Nanobody variants against a Chloroflexota PPOX class F420-dependent oxidoreductase

Target, the PPOX class F420-dependent oxidoreductase of a Chloroflexota bacterium (possibly one domain of it): MTASAIPVRLTEAMLVDLVTFRGNGTPVHTPVLSTPRGATLLVRTHHTAGKLKRIRQRPVVEVAPCDGRGRLIGPARPGTARILPASETDECLDLLHARHGLIGRLATVLRHVRGMRDVIIEVSAS

Starting nanobody (each chain numbered sequentially): QVQLVESGGGLVQPGRSLRLSCAASGYDFTFARMAWYRQAPGKQRELVASIFLDGSTNYADSVKGRFTISRDNGKNTVYLQMNSLKPEDTAVYYCNVSYRSYWGQGTQVTVSS

The predicted pose of the binder on its target:
Amino acid sequence: MTASAIPVRLTEAMLVDLVTFRGNGTPVHTPVLSTPRGATLLVRTHHTAGKLKRIRQRPVVEVAPCDGRGRLIGPARPGTARILPASETDECLDLLHARHGLIGRLATVLRHVRGMRDVIIEVSAS
Amino acid sequence: QVQLVESGGGLVQPGRSLRLSCAASGYDFTFARMAWYRQAPGKQRELVASIFLDGSTNYADSVKGRFTISRDNGKNTVYLQMNSLKPEDTAVYYCNVSYRSYWGQGTQVTVSS
Repeated sequence: MTASAIPVRLTEAMLVDLVTFRGNGTPVHTPVLSTPRGATLLVRTHHTAGKLKRIRQRPVVEVAPCDGRGRLIGPARPGTARILPASETDECLDLLHARHGLIGRLATVLRHVRGMRDVIIEVSAS
Repeated sequence: QVQLVESGGGLVQPGRSLRLSCAASGYDFTFARMAWYRQAPGKQRELVASIFLDGSTNYADSVKGRFTISRDNGKNTVYLQMNSLKPEDTAVYYCNVSYRSYWGQGTQVTVSS
């Protein structure tokens, strides 16, 4: 009855657990929609998200494939996060919408109606 | 799956030192963060020290100046040098890595006269 599960690779995962760190070193786990771009991983968030403040203070992060409940379904990898400039946001959103379909688009529309601006985080291998 | 094995605990008198080690196995990757936590009887588990892949560290106020965290990335091992031990440092010490759910079994540190 136990299936032999192959860990989902980061490039195959629709969701990743993005781990950022508070100033005191405490980890904060955030499941996020992701899409690969070349050798990096793109993650969408909004301009007031706490993870942006944490990344500005400490760009060291960790990412792991996860399910909708945030349970890990593959191995974690260390990474370095970079907050992309606004000029790159639309292109990156197009990639995310192509990967995640109508659900991704509806989430973006809802955020815009509430006055929220999207911000893209690029995660590179450490 | 990751296995974490702590060692180095024991019974010591106040003012003495101990060095804890925690080796991670079953995993080929260097963790972004390695940390030591402790839990005293009847208390919540608390973060003692963290060390990050870029070498930066954090310490709880109660241990600053007395404890030093370090890591050997080639061995996926984290250390905690504990100097000037006090009875309030008595606890089970656990190592933890950055993503959730991987904890060691812990190592007991008892500081008593």

All structures and outcomes below were computed rather than measured, so real binding may differ.

1. The edit Y27F changed a CDR1 tyrosine that lay against target P75 and hydrogen-bonded to the backbone of target A76. Predicted binding was greatly reduced, and the starting design remained the parent sequence. No reliable pose emerged. Phenylalanine lacks only the hydroxyl, which suggested that this group helped anchor the loop in the starting pose.

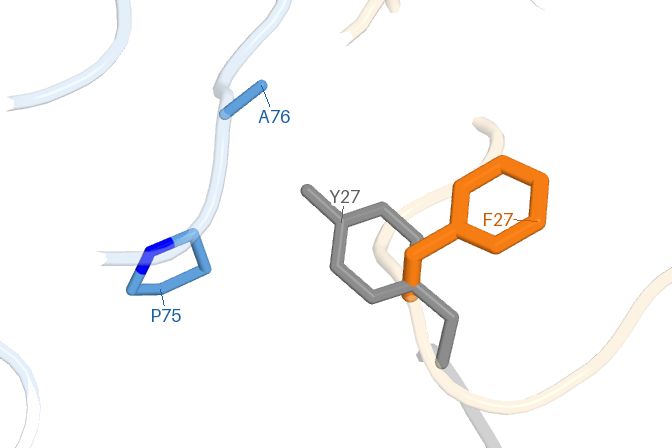
Y27F laid onto the earlier pose beside target P75 and A76, with the old side chain in gray, the new one in orange and target residues in blue. Here and below, any dashes link polar atoms that lie close in one sampled model; the text counts only contacts that most of the models share.

2. In CDR1, R33F replaced an arginine that rested on target F21 and P27 and hydrogen-bonded to the backbone of target G25. This variant was expected to be a much weaker binder and was dropped. Its placement on the target was uncertain. A phenyl ring can cover a hydrophobic patch but cannot donate that hydrogen bond, a likely reason for the loss.

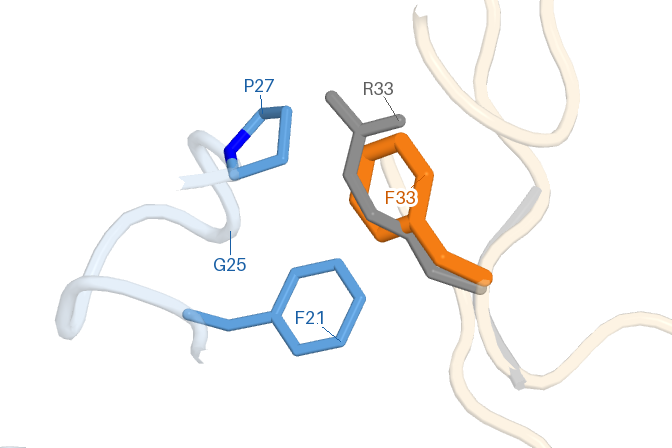
R33F with target F21, G25 and P27.

3. F29S removed a CDR1 ring that leaned on target R77. The edit was predicted to be beneficial, and the variant became the parent sequence. Serine still touched target R77, and neighboring binder D28 gained a salt bridge to it. The smaller side chain may have made room for the two charges to meet.

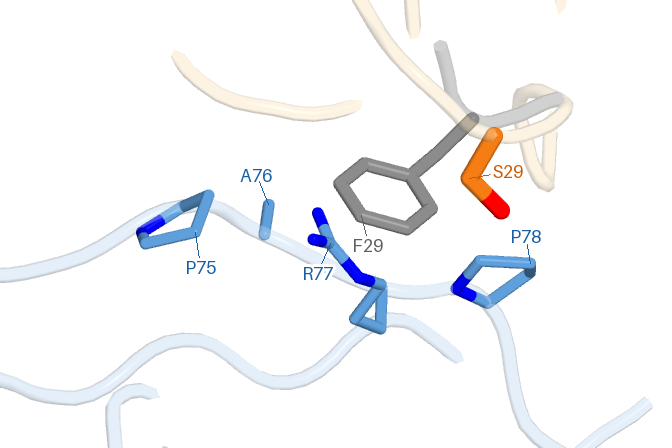
F29S with target P75, A76, R77 and P78.

4. L53Y and Y99D were made together. Binder L53 in CDR2 had touched target P78, and binder Y99 in CDR3 had sat against target L72 and A76. Predicted binding was improved, and both edits were carried forward. The pose shifted, with Y53 on target P78 and D99 on target P27. Binder Y27 lost its hydrogen bond but gained target P7, L72 and I73, while binder D54 and N58 gave up contacts with target V60 and G23, respectively. Removing the CDR3 ring may have opened the L72 patch to CDR1, although neither edit was tested alone.

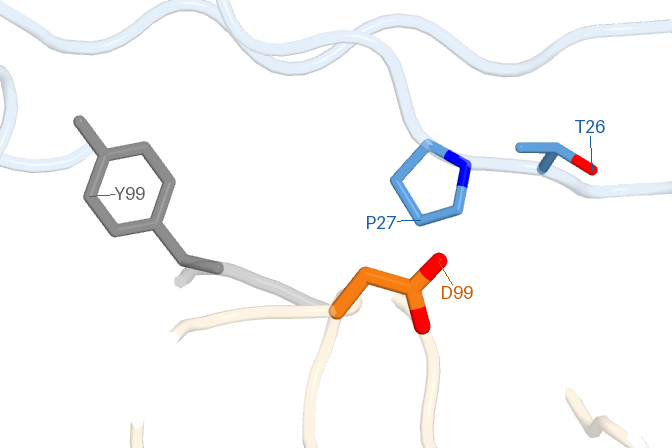
Y99D near target T26 and P27, with the old binder laid onto the new pose.

5. This variant combined R33W, at the arginine contacting target F21, G25 and P27, with Y53D, at the tyrosine on target P78. The pair was computed to be strongly unfavorable and was not kept. W33 preserved the packing and the hydrogen bond to target G25, but D53 found no stable partner, and binder Y27 left target P7, L72 and I73. A short, charged side chain seemed a poor cover for proline, making Y53D the likelier cause.

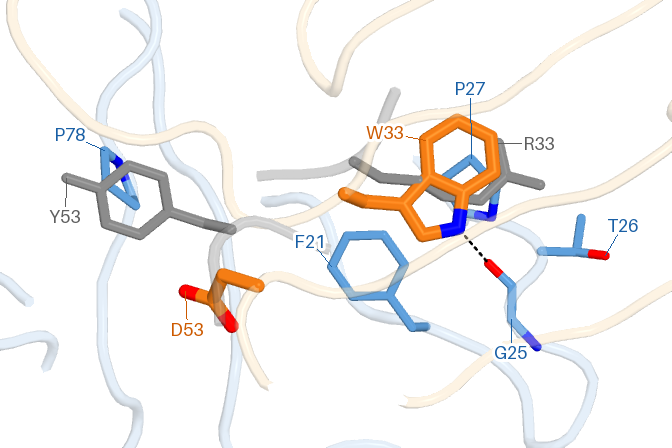
R33W and Y53D with target F21, G25, T26, P27 and P78.

6. R100Y altered a CDR3 arginine that formed salt bridges with target D17 and E62 and lay along target H29 and L72. The variant was expected to be a weaker binder, so the arginine stayed. Tyrosine retained the packing and hydrogen-bonded to target D17. One neutral hydrogen bond probably could not replace a positive charge serving two acidic residues.

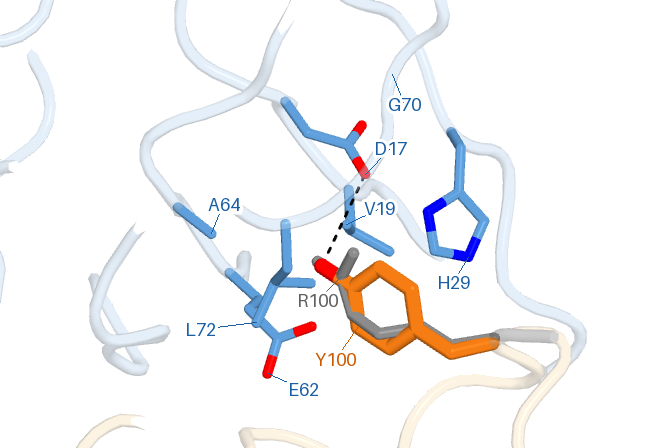
R100Y with target D17, V19, H29, E62, A64, G70 and L72.

7. S29F restored the original phenylalanine where serine by then touched target P75 and A76 and hydrogen-bonded to the A76 backbone. Predicted binding was sharply reduced, and serine was retained. F29 made no lasting contact, and the pose moved. CDR2 picked up contacts, but binder Y27 lost target P7, L72 and I73. The ring was probably too bulky for a loop lying so close to the target backbone.

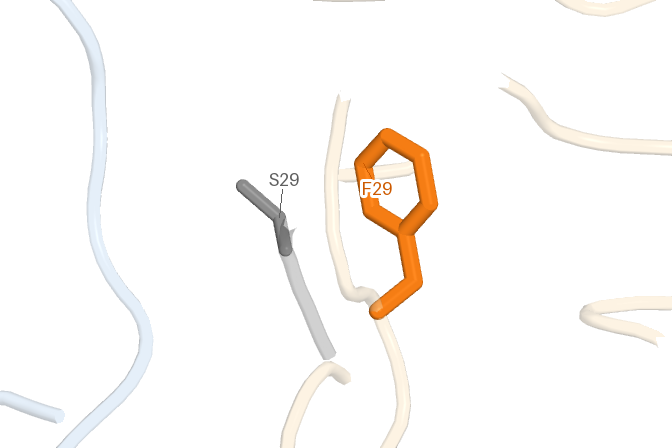
S29F, with the old binder laid onto the new pose and no target residue near enough to draw.

8. F52I exchanged the CDR2 ring that sat against target F21, G25 and R58. The edit was computed to be favorable and joined the parent sequence. Isoleucine kept all these partners, while binder D54 regained target V60 and binder N58 settled against target N24. A more compact hydrophobic group apparently let the rest of CDR2 fit more closely.

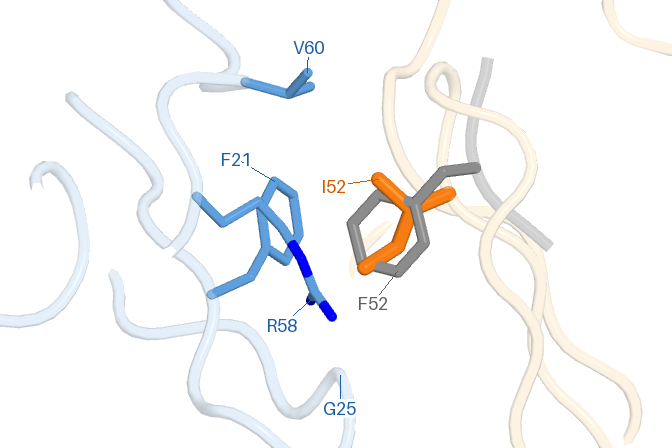
F52I with target F21, G25, R58 and V60.

9. I52T changed the same position, where isoleucine contacted target F21, G25 and R58. It was predicted to be highly deleterious and was discarded. The complex had no dependable pose. Threonine is branched like isoleucine but smaller and polar, so it likely offered too little nonpolar surface to target F21.

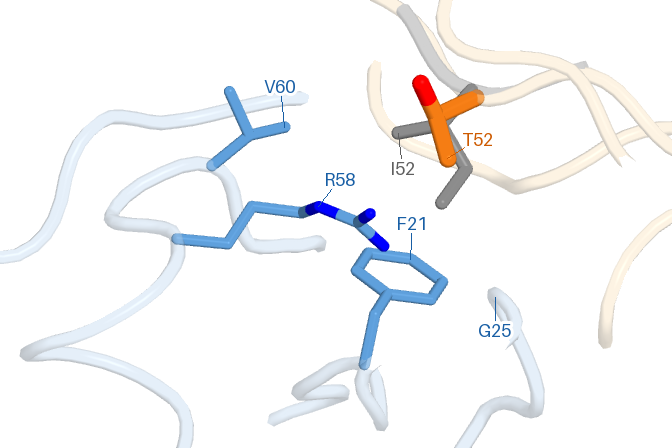
I52T laid onto the earlier pose, with target F21, G25, R58 and V60.

10. F31Y, at a CDR1 ring touching target A76, was paired with I52F, at the isoleucine on target F21, G25 and R58. A much weaker binder was expected, and the parent sequence stood. In a shifted pose, Y31 lay on target P78 and S126, and F52 traded target G25 for V60. Binder L47 and N58 reached target G25, but binder Y27 lost target P7, L72 and I73. Variant 8 had already favored isoleucine at 52, and the added hydroxyl at 31 may have compounded the cost.

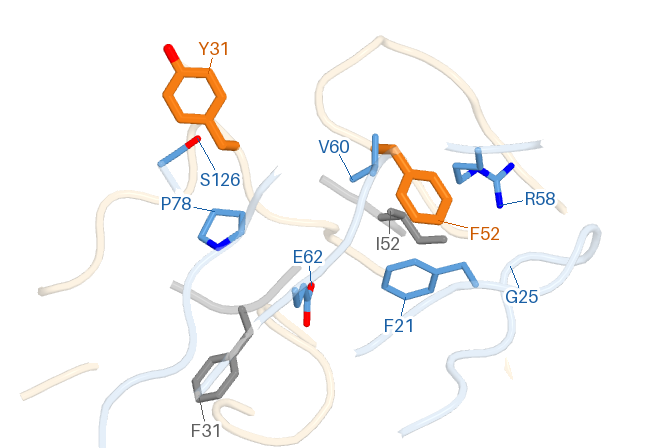
I52F and F31Y with target F21, G25, R58, V60, E62, P78 and S126.

11. Y27R replaced the tyrosine spanning target P7 and the loop from L72 to P75. Predicted binding was essentially unchanged, and tyrosine was kept. Arginine touched only target L72 and I73, and binder S29 lost target P75. A new hydrogen bond from R27 to the backbone of target I73 may have offset the lost packing.

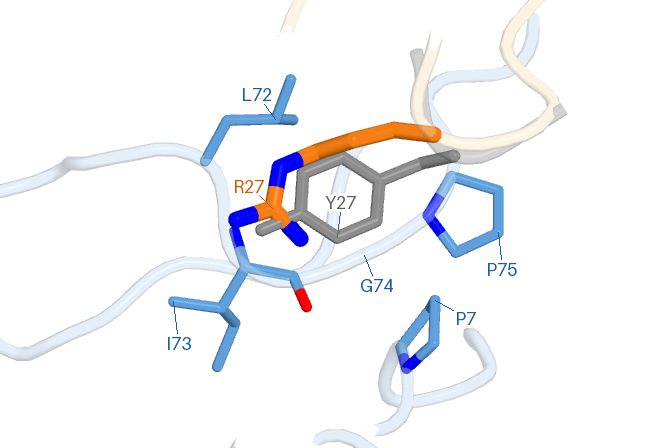
Y27R with target P7, L72, I73, G74 and P75.

12. D54E and S56P both fell in CDR2. Binder D54 had formed a salt bridge with target R58 and touched target V60, whereas binder S56 only grazed target R58. Together they were computed to be very unfavorable, and neither was adopted. P56 rested on target R58, but E54 held no consistent contact. The longer acid may have been misplaced for the salt bridge, or proline may have distorted the turn.

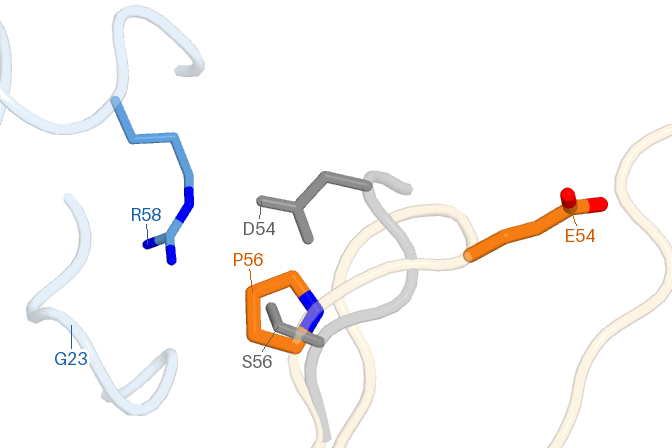
D54E and S56P near target G23 and R58, with the old binder laid onto the new pose.

13. S29W and Y53W put tryptophans in place of the serine against target P75 and A76 and the tyrosine against target P78 and S126. Predicted binding was severely reduced, leaving the parent sequence as it was. No trustworthy pose was obtained. Crowding at 29 would agree with the phenylalanine results, though Y53W could also have contributed.

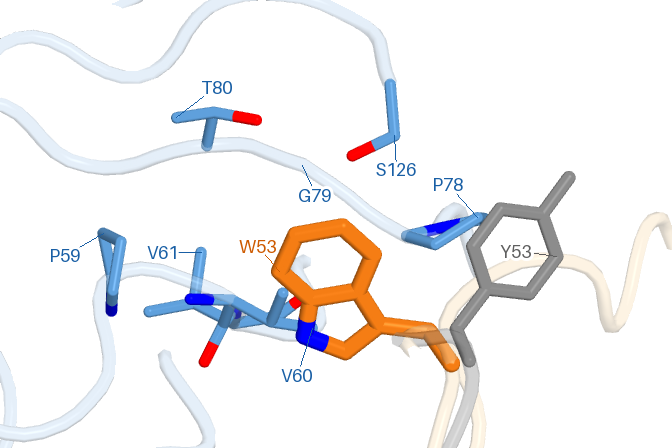
Y53W laid onto the earlier pose, with target P59, V60, V61, P78, G79, T80 and S126.

14. Y53W, again at the tyrosine on target P78 and S126, was combined with S98L. Binder S98 in CDR3 had hydrogen-bonded to target E62 and, through its backbone, to target H29. The combination was predicted to be strongly deleterious and was set aside. Its binding mode was unresolved. Leucine would place nonpolar bulk beside a carboxylate and remove a hydrogen bond, but its effect could not be separated from that of the tryptophan.

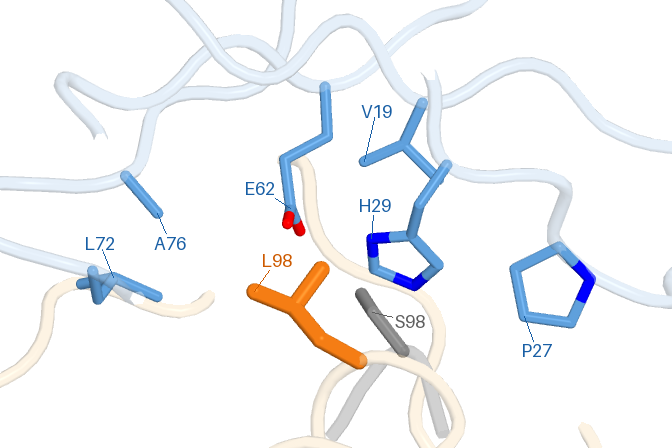
S98L laid onto the earlier pose, with target V19, P27, H29, E62, L72 and A76.

15. R33W, at the arginine contacting target F21, G25 and P27, was paired with D99N, at the aspartate on target P27. The pair was predicted to be about neutral and was not carried forward. Both positions kept their contacts, including the hydrogen bond to target G25. Unlike phenylalanine, tryptophan has an NH donor, so hydrogen bonding seemed to matter more than charge at 33. The result also pointed further toward Y53D as the cause in variant 5.

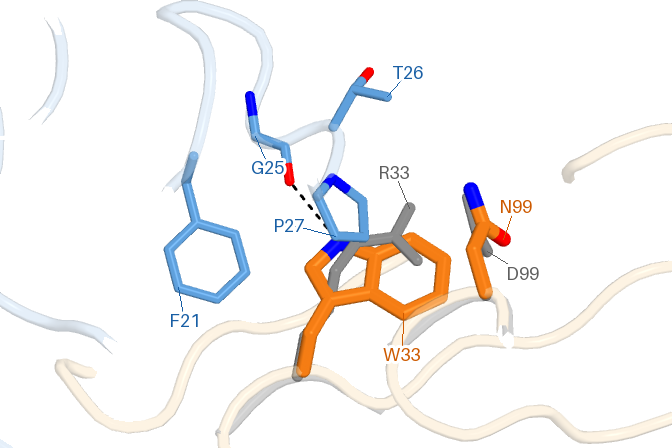
R33W and D99N with target F21, G25, T26 and P27.

16. A32G removed the methyl group from a CDR1 residue that nestled against target F21, E62 and P78 and made a backbone hydrogen bond to E62. The variant was expected to be a far weaker binder, and alanine stayed. Glycine scarcely reached target E62 and P78. Binder R33 and R100 gained hydrogen bonds, but binder Y27 lost target L72, I73 and G74. The methyl probably filled a small hollow and steadied the loop.

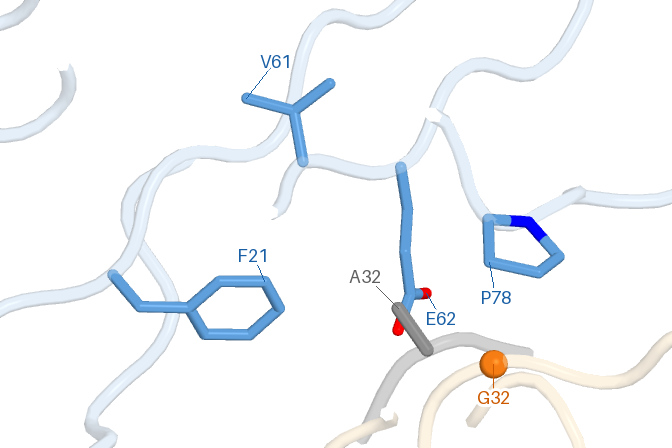
A32G with target F21, V61, E62 and P78.

17. F31M changed the ring on target A76, and D54E lengthened the acid contacting target R58 and V60. Predicted binding was greatly reduced, and both edits were rejected. No convincing pose remained to explain the loss. D54E had now appeared in two unfavorable pairs, which cast suspicion on it without isolating it.

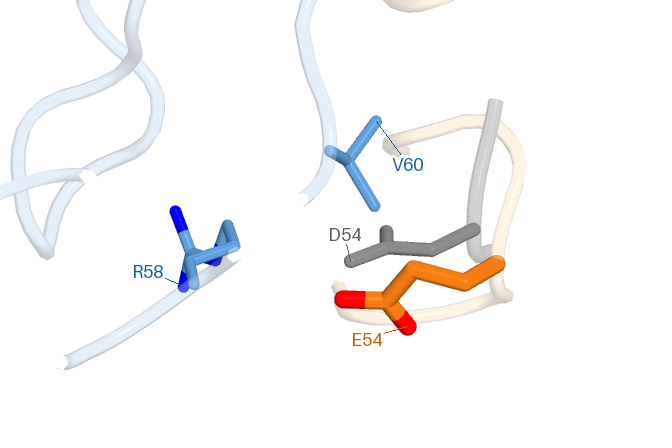
D54E with target R58 and V60.

The best design was variant 8, carrying F29S, F52I, L53Y and Y99D. It was expected to be a much stronger binder than the starting nanobody, and its interface was modelled with confidence.

Final sequence: QVQLVESGGGLVQPGRSLRLSCAASGYDSTFARMAWYRQAPGKQRELVASIIYDGSTNYADSVKGRFTISRDNGKNTVYLQMNSLKPEDTAVYYCNVSDRSYWGQGTQVTVSS

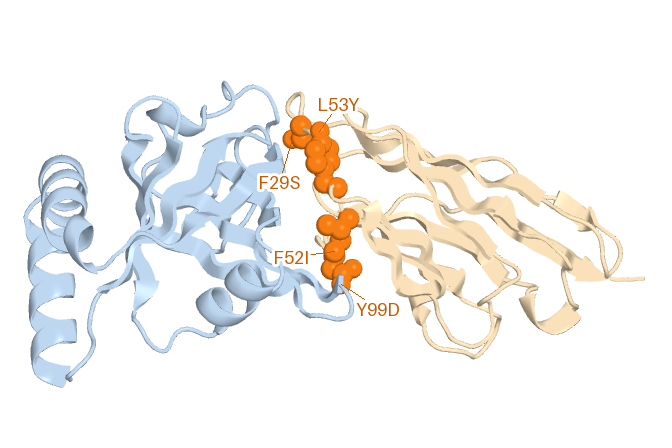
The whole final complex, with the target in pale blue, the binder in pale orange and side chains that differ from the start as orange spheres.

In CDR1, the predictions favored tyrosine at 27, or equally arginine, against the target loop from L72 to P75. They preferred a small serine at 29 beside target A76 and alanine at 32 against target F21, E62 and P78. Position 33 appeared to need a large side chain able to cover target F21 and P27 and donate a hydrogen bond to G25.

In CDR2, the favored design had a compact hydrophobic isoleucine at 52 on target F21, tyrosine at 53 on target P78 and aspartate at 54 paired with target R58. In CDR3, it had serine at 98 bonded to target E62, a small polar residue at 99 and a positive arginine at 100 bridging target D17 and E62.

The predictions argued against phenylalanine at binder positions 27, 29 and 33, glycine at 32, threonine at 52 and tyrosine at 100. S29W, F31Y, F31M, Y53D, Y53W, D54E, S56P and S98L were disfavored only in pairs, so the evidence against each was less direct.